# Tuning a nanobody against a Sulfurimonas copper-binding protein

The surface this nanobody covers is made mostly of strands and loops, with exposed methionines, a tryptophan and a protruding glutamate. It belongs to a copper-binding protein from an unclassified Sulfurimonas, of which the sequence here may be a single domain. All structures and binding effects below are computed, and none has been measured in a laboratory.

Target: MAATGTVKSIAANHESLRIFHDPIPSLKWPAMNMEFIVKDHNLTHTLEVGDKVKFEFIPGESGNMIVKIGK

Starting nanobody: QVQLVESGGGSVQAGGSLRLSCAASGSDFSLLIMGWYRQAPGKQRELVAAINIIDYTEYADFVKGRFTISRDNAKNTVYLQMNSLKPEDTAVYYCKAIGYSLTPDAERYDYWGQGTQVTVSS

Backbone model:
Amino acid sequence: MAATGTVKSIAANHESLRIFHDPIPSLKWPAMNMEFIVKDHNLTHTLEVGDKVKFEFIPGESGNMIVKIGK
Amino acid sequence: QVQLVESGGGSVQAGGSLRLSCAASGSDFSLLIMGWYRQAPGKQRELVAAINIIDYTEYADFVKGRFTISRDNAKNTVYLQMNSLKPEDTAVYYCKAIGYSLTPDAERYDYWGQGTQVTVSS
């Protein structure tokens, strides 16, 4: 799933971040502040709170896992 | 509040098949991530399969290839087709639903069924 949004927080261990994402019509999701899971910590090491991002994620049972993210 | 009712469990010989169903009510089913878990005596509950709202599926390594998860949004039902059953598949199988509040500060909600027994004899 492709999405855009603004980084709201980054966990200290870089295992997750919160993004206020723009609406995602294909999921019927409005704009929401949501937690996203990060397994590859290299994806987030250049990100800061307040950054506007484009990202791809997989919605899933264990959470919404980031597969790509960038400014 | 989501309610989940499992059915289709029972006893079967090794190599046999069962189809589990889980009917959901109380929320928009098309917006729920659905899953099946199992718990054998003395073991922790473990994921078997999940299907998200765009039909992306996840399977535990131990069941991949033998079981198929599917959903029918018109019937508010998720299924688990279980083929080539083994005695080690004996467990209580639980339906799970995952939803989000769809509000600016989204909250995740998990809902569980009461479980259905599957017994596979050799």

Numbering runs sequentially along each chain, not by an antibody scheme. Target residues are always labelled as such, and all others belong to the nanobody. Each step mutates the working design, the best so far, and is compared with it.

## Step 1: P104L

P104, in CDR3, forms a backbone-to-backbone hydrogen bond with target N33. Leucine here is predicted to be helpful and joins the working design. The bond survives, L104 packs against target F20, and D105 gains a hydrogen bond to target N33. The longer side chain probably covers aromatic surface that proline cannot reach.

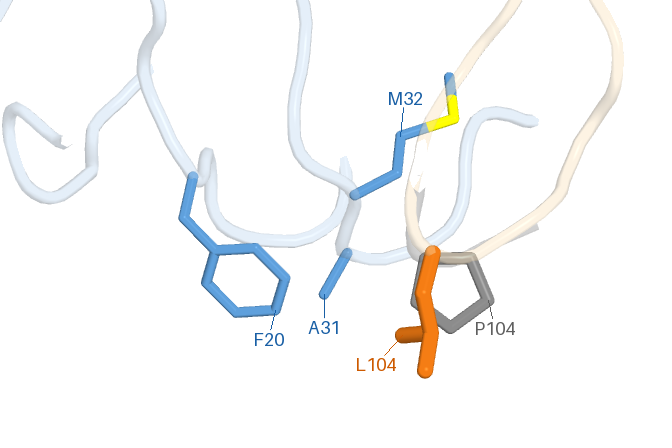
P104L near target F20, A31 and M32, with the old side chain gray, the new one orange and target residues blue. In every panel, a dashed line is a polar contact in that particular model; a bond that most other predictions lack is treated as absent in the text.

## Step 2: I53T/I54R/Y100D

In CDR2, I53 rests on target L27 and I54 on target M1. In CDR3, Y100 lies against target W29 and M34 and hydrogen-bonds to target N64. The variant is predicted to impair binding severely and is dropped. No reliable bound structure emerges. Putting polar or charged groups at three nonpolar contacts is a plausible cause, but their shares are unknown.

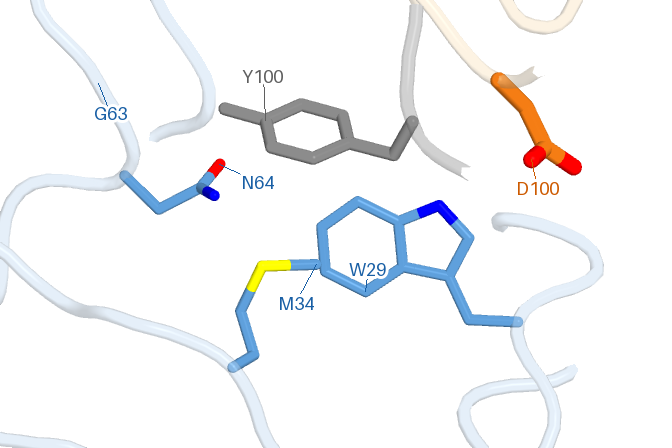
Y100D laid onto the earlier design's pose, near target W29, M34 and N64.

## Step 3: S30T/L32P/S101T

In CDR1, S30 grazes target K28 and L32 has no lasting contact, while S101 in CDR3 brushes target M32. The predicted effect is positive, and all three mutations are kept. T30 packs on target L27 and hydrogen-bonds to its backbone, P32 settles against target W29 and P59, and T101 stays peripheral. R108 also gains a salt bridge to target E61, though a few packing contacts disappear elsewhere. A better-seated CDR1 may explain the gain.

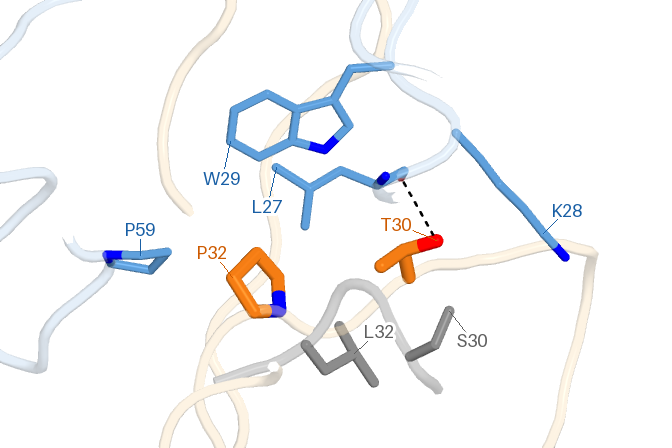
S30T and L32P near target L27, K28, W29 and P59, with the old binder laid onto the new pose.

## Step 4: Y100S/D105G

Y100 touches target W29, M34 and N64, while D105 forms a salt bridge with target R18 and a hydrogen bond with target N33. This pair is expected to reduce affinity sharply and is discarded. The variant cannot be placed on the target with confidence. Losing an aromatic ring and a charge together may leave CDR3 too little to hold on with.

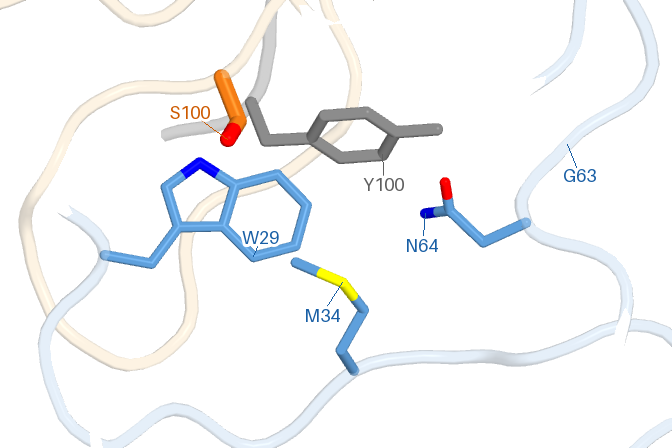
Y100S laid onto the earlier design's pose, beside target W29, M34 and N64.

## Step 5: D105S

Here only D105, the partner of target R18 and N33, changes. Serine is predicted to be harmful, so aspartate stays. S105 makes only glancing contact with either residue. Being shorter and uncharged, it cannot form the salt bridge, which suggests that the carboxylate contributes.

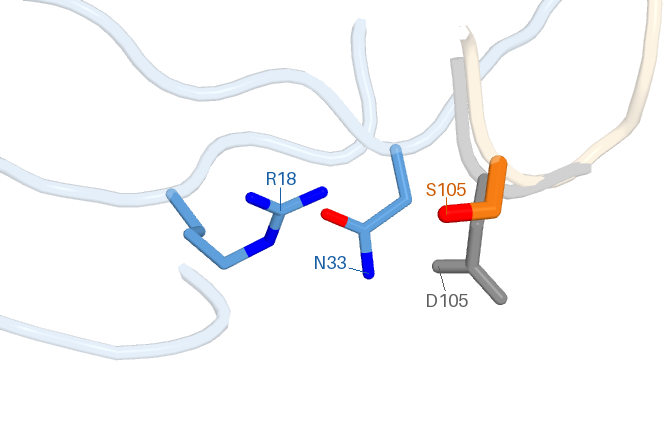
D105S beside target R18 and N33.

## Step 6: I53T/Y56V/Y100W

I53 packs on target M1 and L27, Y56 in CDR2 on target I58, and Y100 on target W29 and M34, with its hydrogen bond to target N64. The variant underperforms badly in silico and is set aside. T53 keeps only target L27, and V56 hardly reaches target I58. W100 touches all three of tyrosine's partners but forms no hydrogen bond. Thinner CDR2 packing, the bulkier ring or both could be responsible.

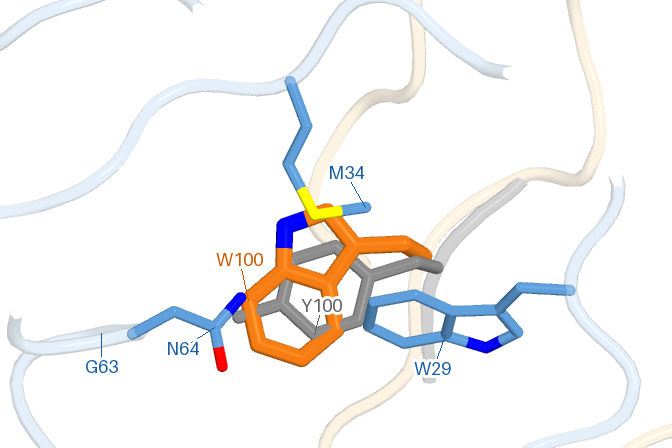
Y100W among target W29, M34, G63 and N64.

## Step 7: N52S

N52, in CDR2, packs on target P59 and hydrogen-bonds to its backbone. Serine is predicted to be harmless but brings no gain, so it is not adopted. S52 keeps the packing without the bond, I54 picks up target P59, and I53 loses target M1. The hydrogen bond appears dispensable, or else the repacking compensates.

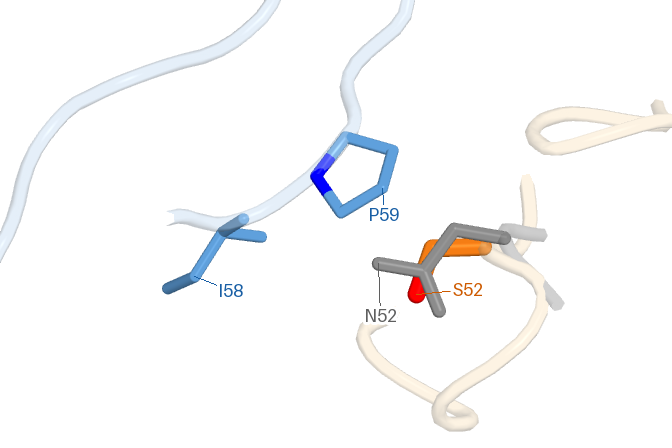
N52S next to target I58 and P59.

## Step 8: D28L/Y56R/Y100W

D28, in CDR1, forms a salt bridge with target K28. Y56 covers target I58, and Y100 meets target W29, M34 and N64. The predicted effect is strongly negative, and nothing is kept. L28 only skims the lysine, R56 still packs on target I58, and W100 again packs without hydrogen bonding. The bridge from D105 to target R18 also goes. Losing two ion pairs may matter, as may the tryptophan shared with step 6.

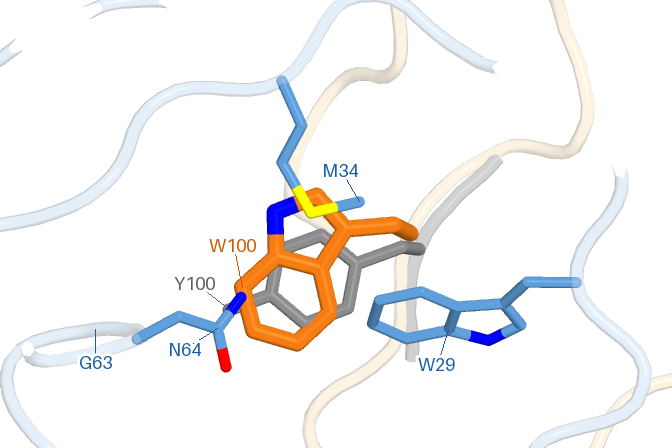
Y100W with target W29, M34, G63 and N64.

## Step 9: P32D

P32 sits against target W29 and P59. Aspartate is predicted to be very harmful, so proline remains. D32 retains only the tryptophan contact, and T30, N52 and I53 each lose a packing contact. A charge is probably costly between these nonpolar rings, and the loop also gives up proline's rigidity.

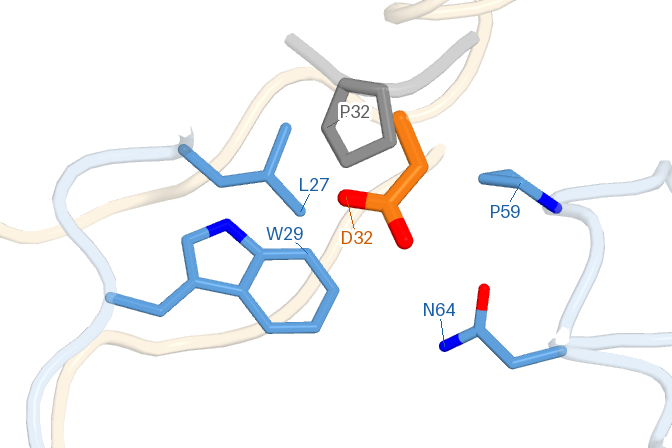
P32D near target L27, W29, P59 and N64.

## Step 10: L102I

L102, in CDR3, packs on target P30 and M32. Isoleucine is expected to leave affinity about the same, and the working design keeps leucine. I102 touches the same two residues, so this spot seems to accept either branching pattern in a hydrophobic side chain of this size.

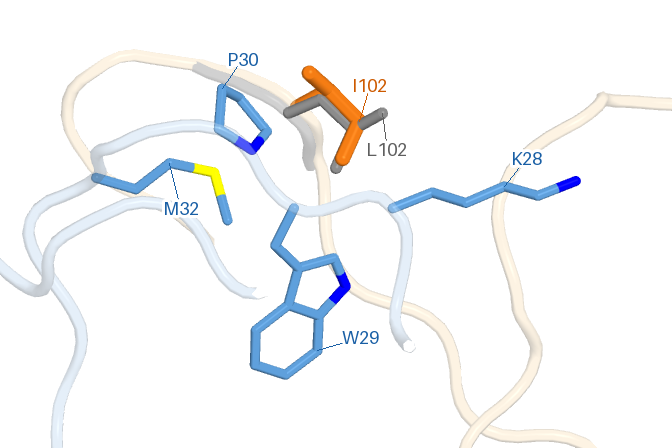
L102I near target W29, P30 and M32.

## Step 11: I53W

I53 spans target M1 and L27. Tryptophan is predicted to impair binding and is not retained. W53 keeps target L27 and hydrogen-bonds to the backbone of target S26, but loses target M1. The large, flat ring may fit less well than isoleucine, a cost the new bond does not repay.

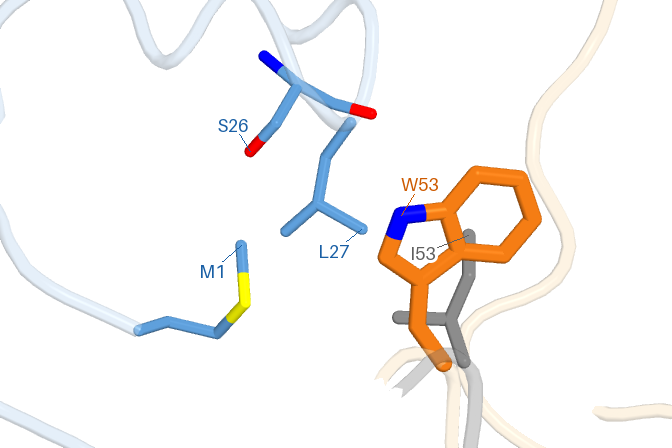
I53W beside target M1, S26 and L27.

## Step 12: I33Q/G99A

I33, in CDR1, lies on target P59 and G60, while G99 in CDR3 has no stable target contact. The pair is expected to enhance affinity greatly, and both mutations enter the working design. Q33 packs only on target G60, and A99 still makes no steady contact. T30 shifts from packing on target L27 to packing and hydrogen bonding with target W29, which Y100 releases. A106 gains a backbone hydrogen bond to target R18. The benefit may come indirectly through loop shape, and it cannot be assigned to either mutation alone.

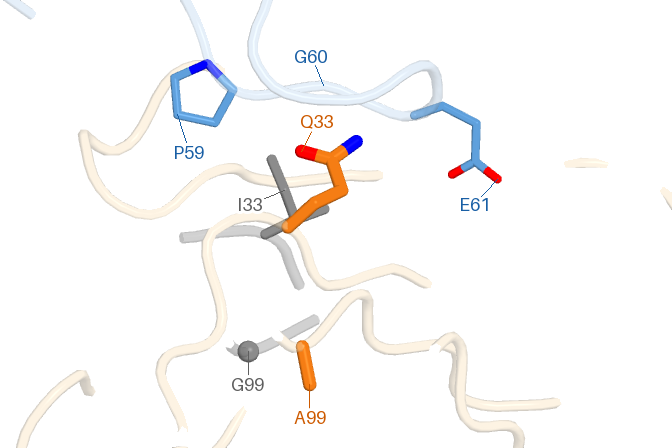
I33Q and G99A near target P59, G60 and E61.

## Step 13: Q33T

Q33 rests on target G60. The threonine variant underperforms in silico, so glutamine stays. T33 still touches the glycine, but T30 returns from target W29 to target L27, and A106 loses its bond to target R18. Glutamine seems to support the arrangement seen in step 12 in a way the shorter, branched threonine does not.

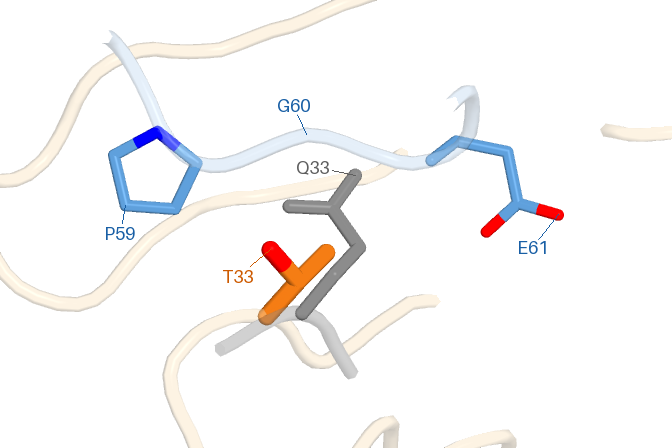
Q33T beside target P59, G60 and E61.

## Step 14: P32F/Q33T

P32 packs on target W29 and P59, and Q33 on target G60. The combination is predicted to impair binding heavily and is rejected. F32 finds no steady partner, T33 only grazes target E61, and T30 loses target W29. The drop exceeds that of Q33T alone, suggesting that phenylalanine, though nonpolar, does not fit proline's place.

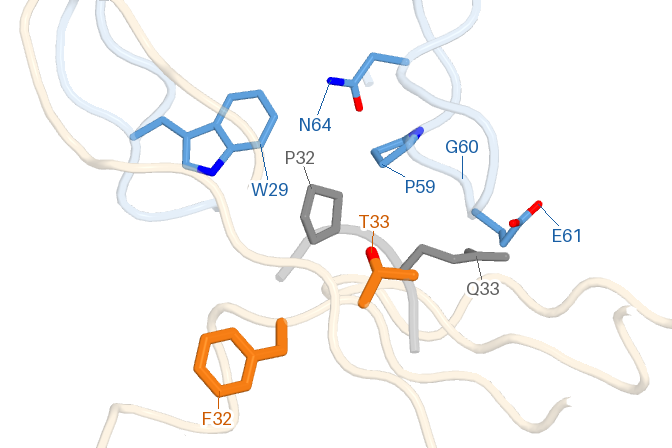
P32F and Q33T near target W29, P59, G60 and E61.

## Step 15: Q33I/T101S/L104F

Q33 contacts target G60, and T101 brushes target M32. L104 packs on target F20 and pairs its backbone with target N33. The predicted effect is markedly negative, and the working design stands. S101 and F104 keep their predecessors' contacts, and I33 adds target P59. As in step 13, T30 slips back to target L27 and A106 loses target R18. Removing glutamine is therefore a likely contributor, though the other two mutations may add to the loss.

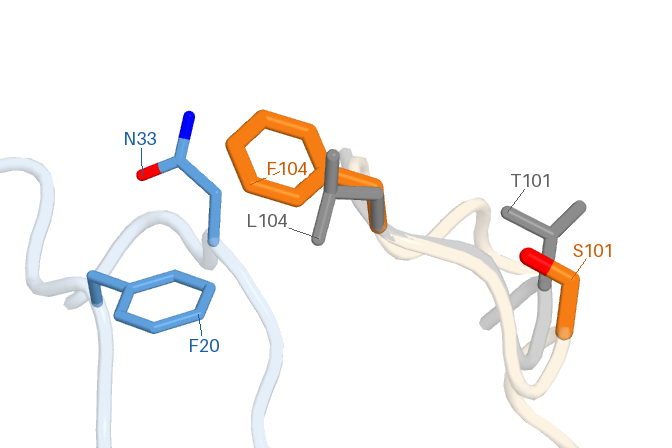
L104F and T101S, shown with target F20 and N33.

## Step 16: T30M/P32N/D105T

T30 packs and hydrogen-bonds with target W29, P32 lies on target W29 and P59, and D105 hydrogen-bonds to target N33. The variant is expected to reduce affinity substantially and is dropped. M30 packs on target W29 and M32 without the bond, N32 swaps its packing for a hydrogen bond to target N64, and T105 scarcely touches target R18 or N33. Steps 5 and 9 suggest that positions 105 and 32 could both contribute.

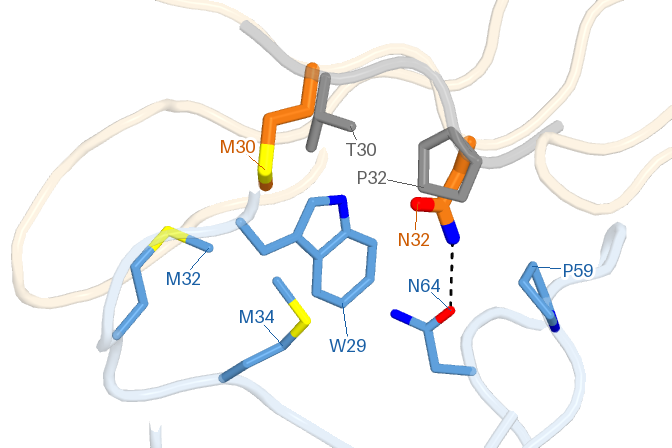
T30M and P32N near target W29, M32, P59 and N64.

## Step 17: T101G/A106P

T101 lightly touches target M32. A106, in CDR3, packs on target M32 and M34, and its backbone hydrogen-bonds to target R18 and N33. These mutations are predicted to be highly harmful and are left behind. G101 stays marginal, while P106 packs on target M32, N33 and M34 but makes neither bond. Proline has no backbone NH to donate, which probably disrupts pairing with the target strand. Glycine may also loosen the loop.

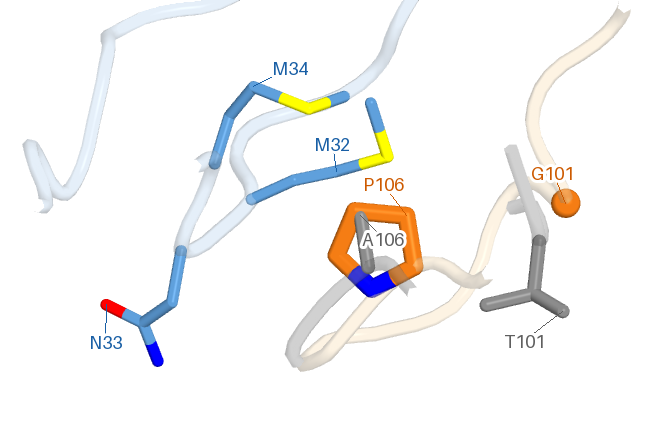
A106P and T101G along target M32, N33 and M34.

## Step 18: I98N

I98, in CDR3, packs against target E61. Asparagine underperforms by a wide margin in silico, so isoleucine is retained. N98 makes little contact with the glutamate, T30 loses target W29, and A106 loses target R18. Isoleucine probably shields the glutamate beside its salt bridge with K96 and helps hold the loops in place.

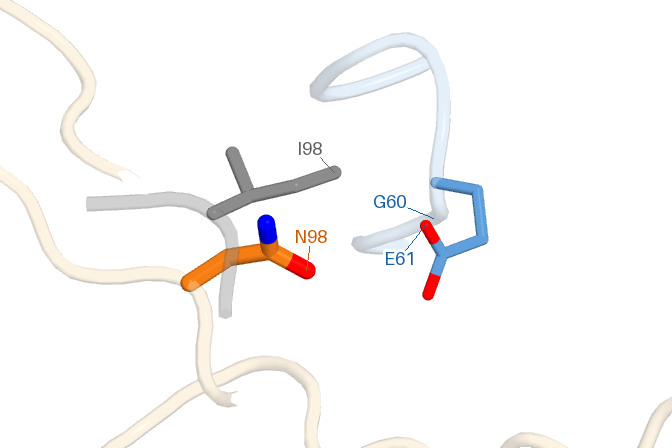
I98N beside target G60 and E61.

## Step 19: P32F/Y100F/L102P

P32 packs on target W29 and P59, Y100 on target M34, and L102 on target M32. The variant is predicted to impair binding drastically and is discarded. It yields no trustworthy complex, so contacts cannot explain the result. P32F is a suspect after step 14, and proline at 102 may distort CDR3.

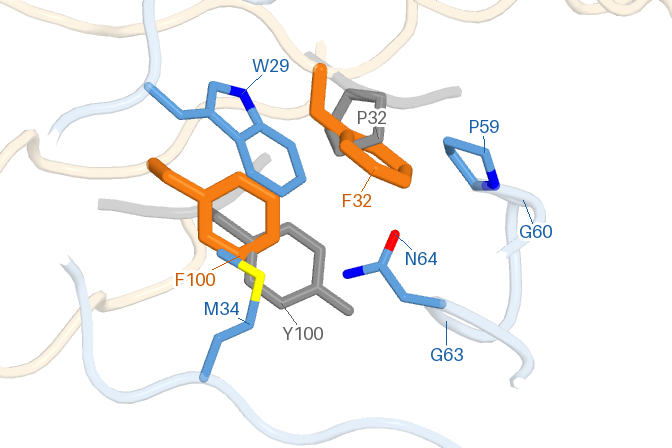
P32F and Y100F with target W29, M34, P59 and N64.

## The resulting design

The best design is the one from step 12, carrying S30T/L32P/I33Q/G99A/S101T/P104L. It far outperforms the starting nanobody in silico, and its interface is modelled with confidence.

Final nanobody: QVQLVESGGGSVQAGGSLRLSCAASGSDFTLPQMGWYRQAPGKQRELVAAINIIDYTEYADFVKGRFTISRDNAKNTVYLQMNSLKPEDTAVYYCKAIAYTLTLDAERYDYWGQGTQVTVSS

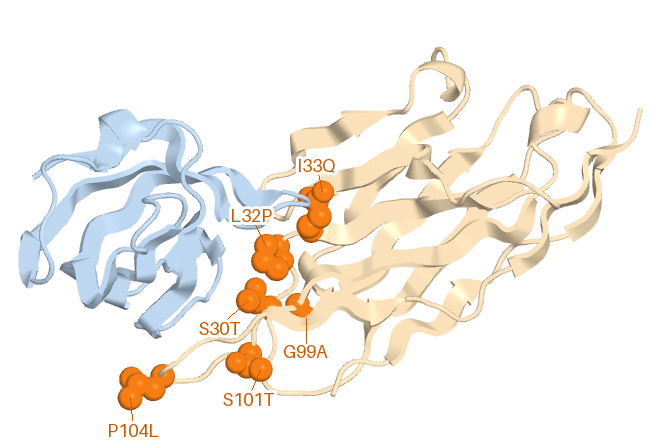
The whole final complex, with the target pale blue, the binder pale orange and side chains that differ from the start as orange spheres.

## What this target wants from a binder

The predictions favor enclosing target E61 with a positive charge from K96, hydrogen bonds from framework Y37 and from R108, and hydrophobic packing from I98. Of these, only position 98 is varied, and it prefers isoleucine to asparagine.

In CDR1, they favor compact, rigid P32 against target W29 and P59, with Q33 over target G60 and T30 hydrogen-bonded to the tryptophan. Glutamine arrives together with A99, so that pair is best kept intact.

In CDR3, they favor leucine at 104 against target F20, aspartate at 105 near target R18 and N33, and an A106 backbone free to hydrogen-bond. Leucine or isoleucine serves at 102. Every variant replacing Y100, which covers target M34, fares much worse, although it is never changed alone. CDR2 supplies nonpolar packing from I53, I54 and Y56 on target L27, M1 and I58, while position 52 accepts asparagine or serine.

The predictions argue against charge or bulk at 32, threonine at 33, tryptophan at 53, asparagine at 98, serine at 105 and probably proline at 106. A new hydrogen bond does not appear to make up for a poorer fit.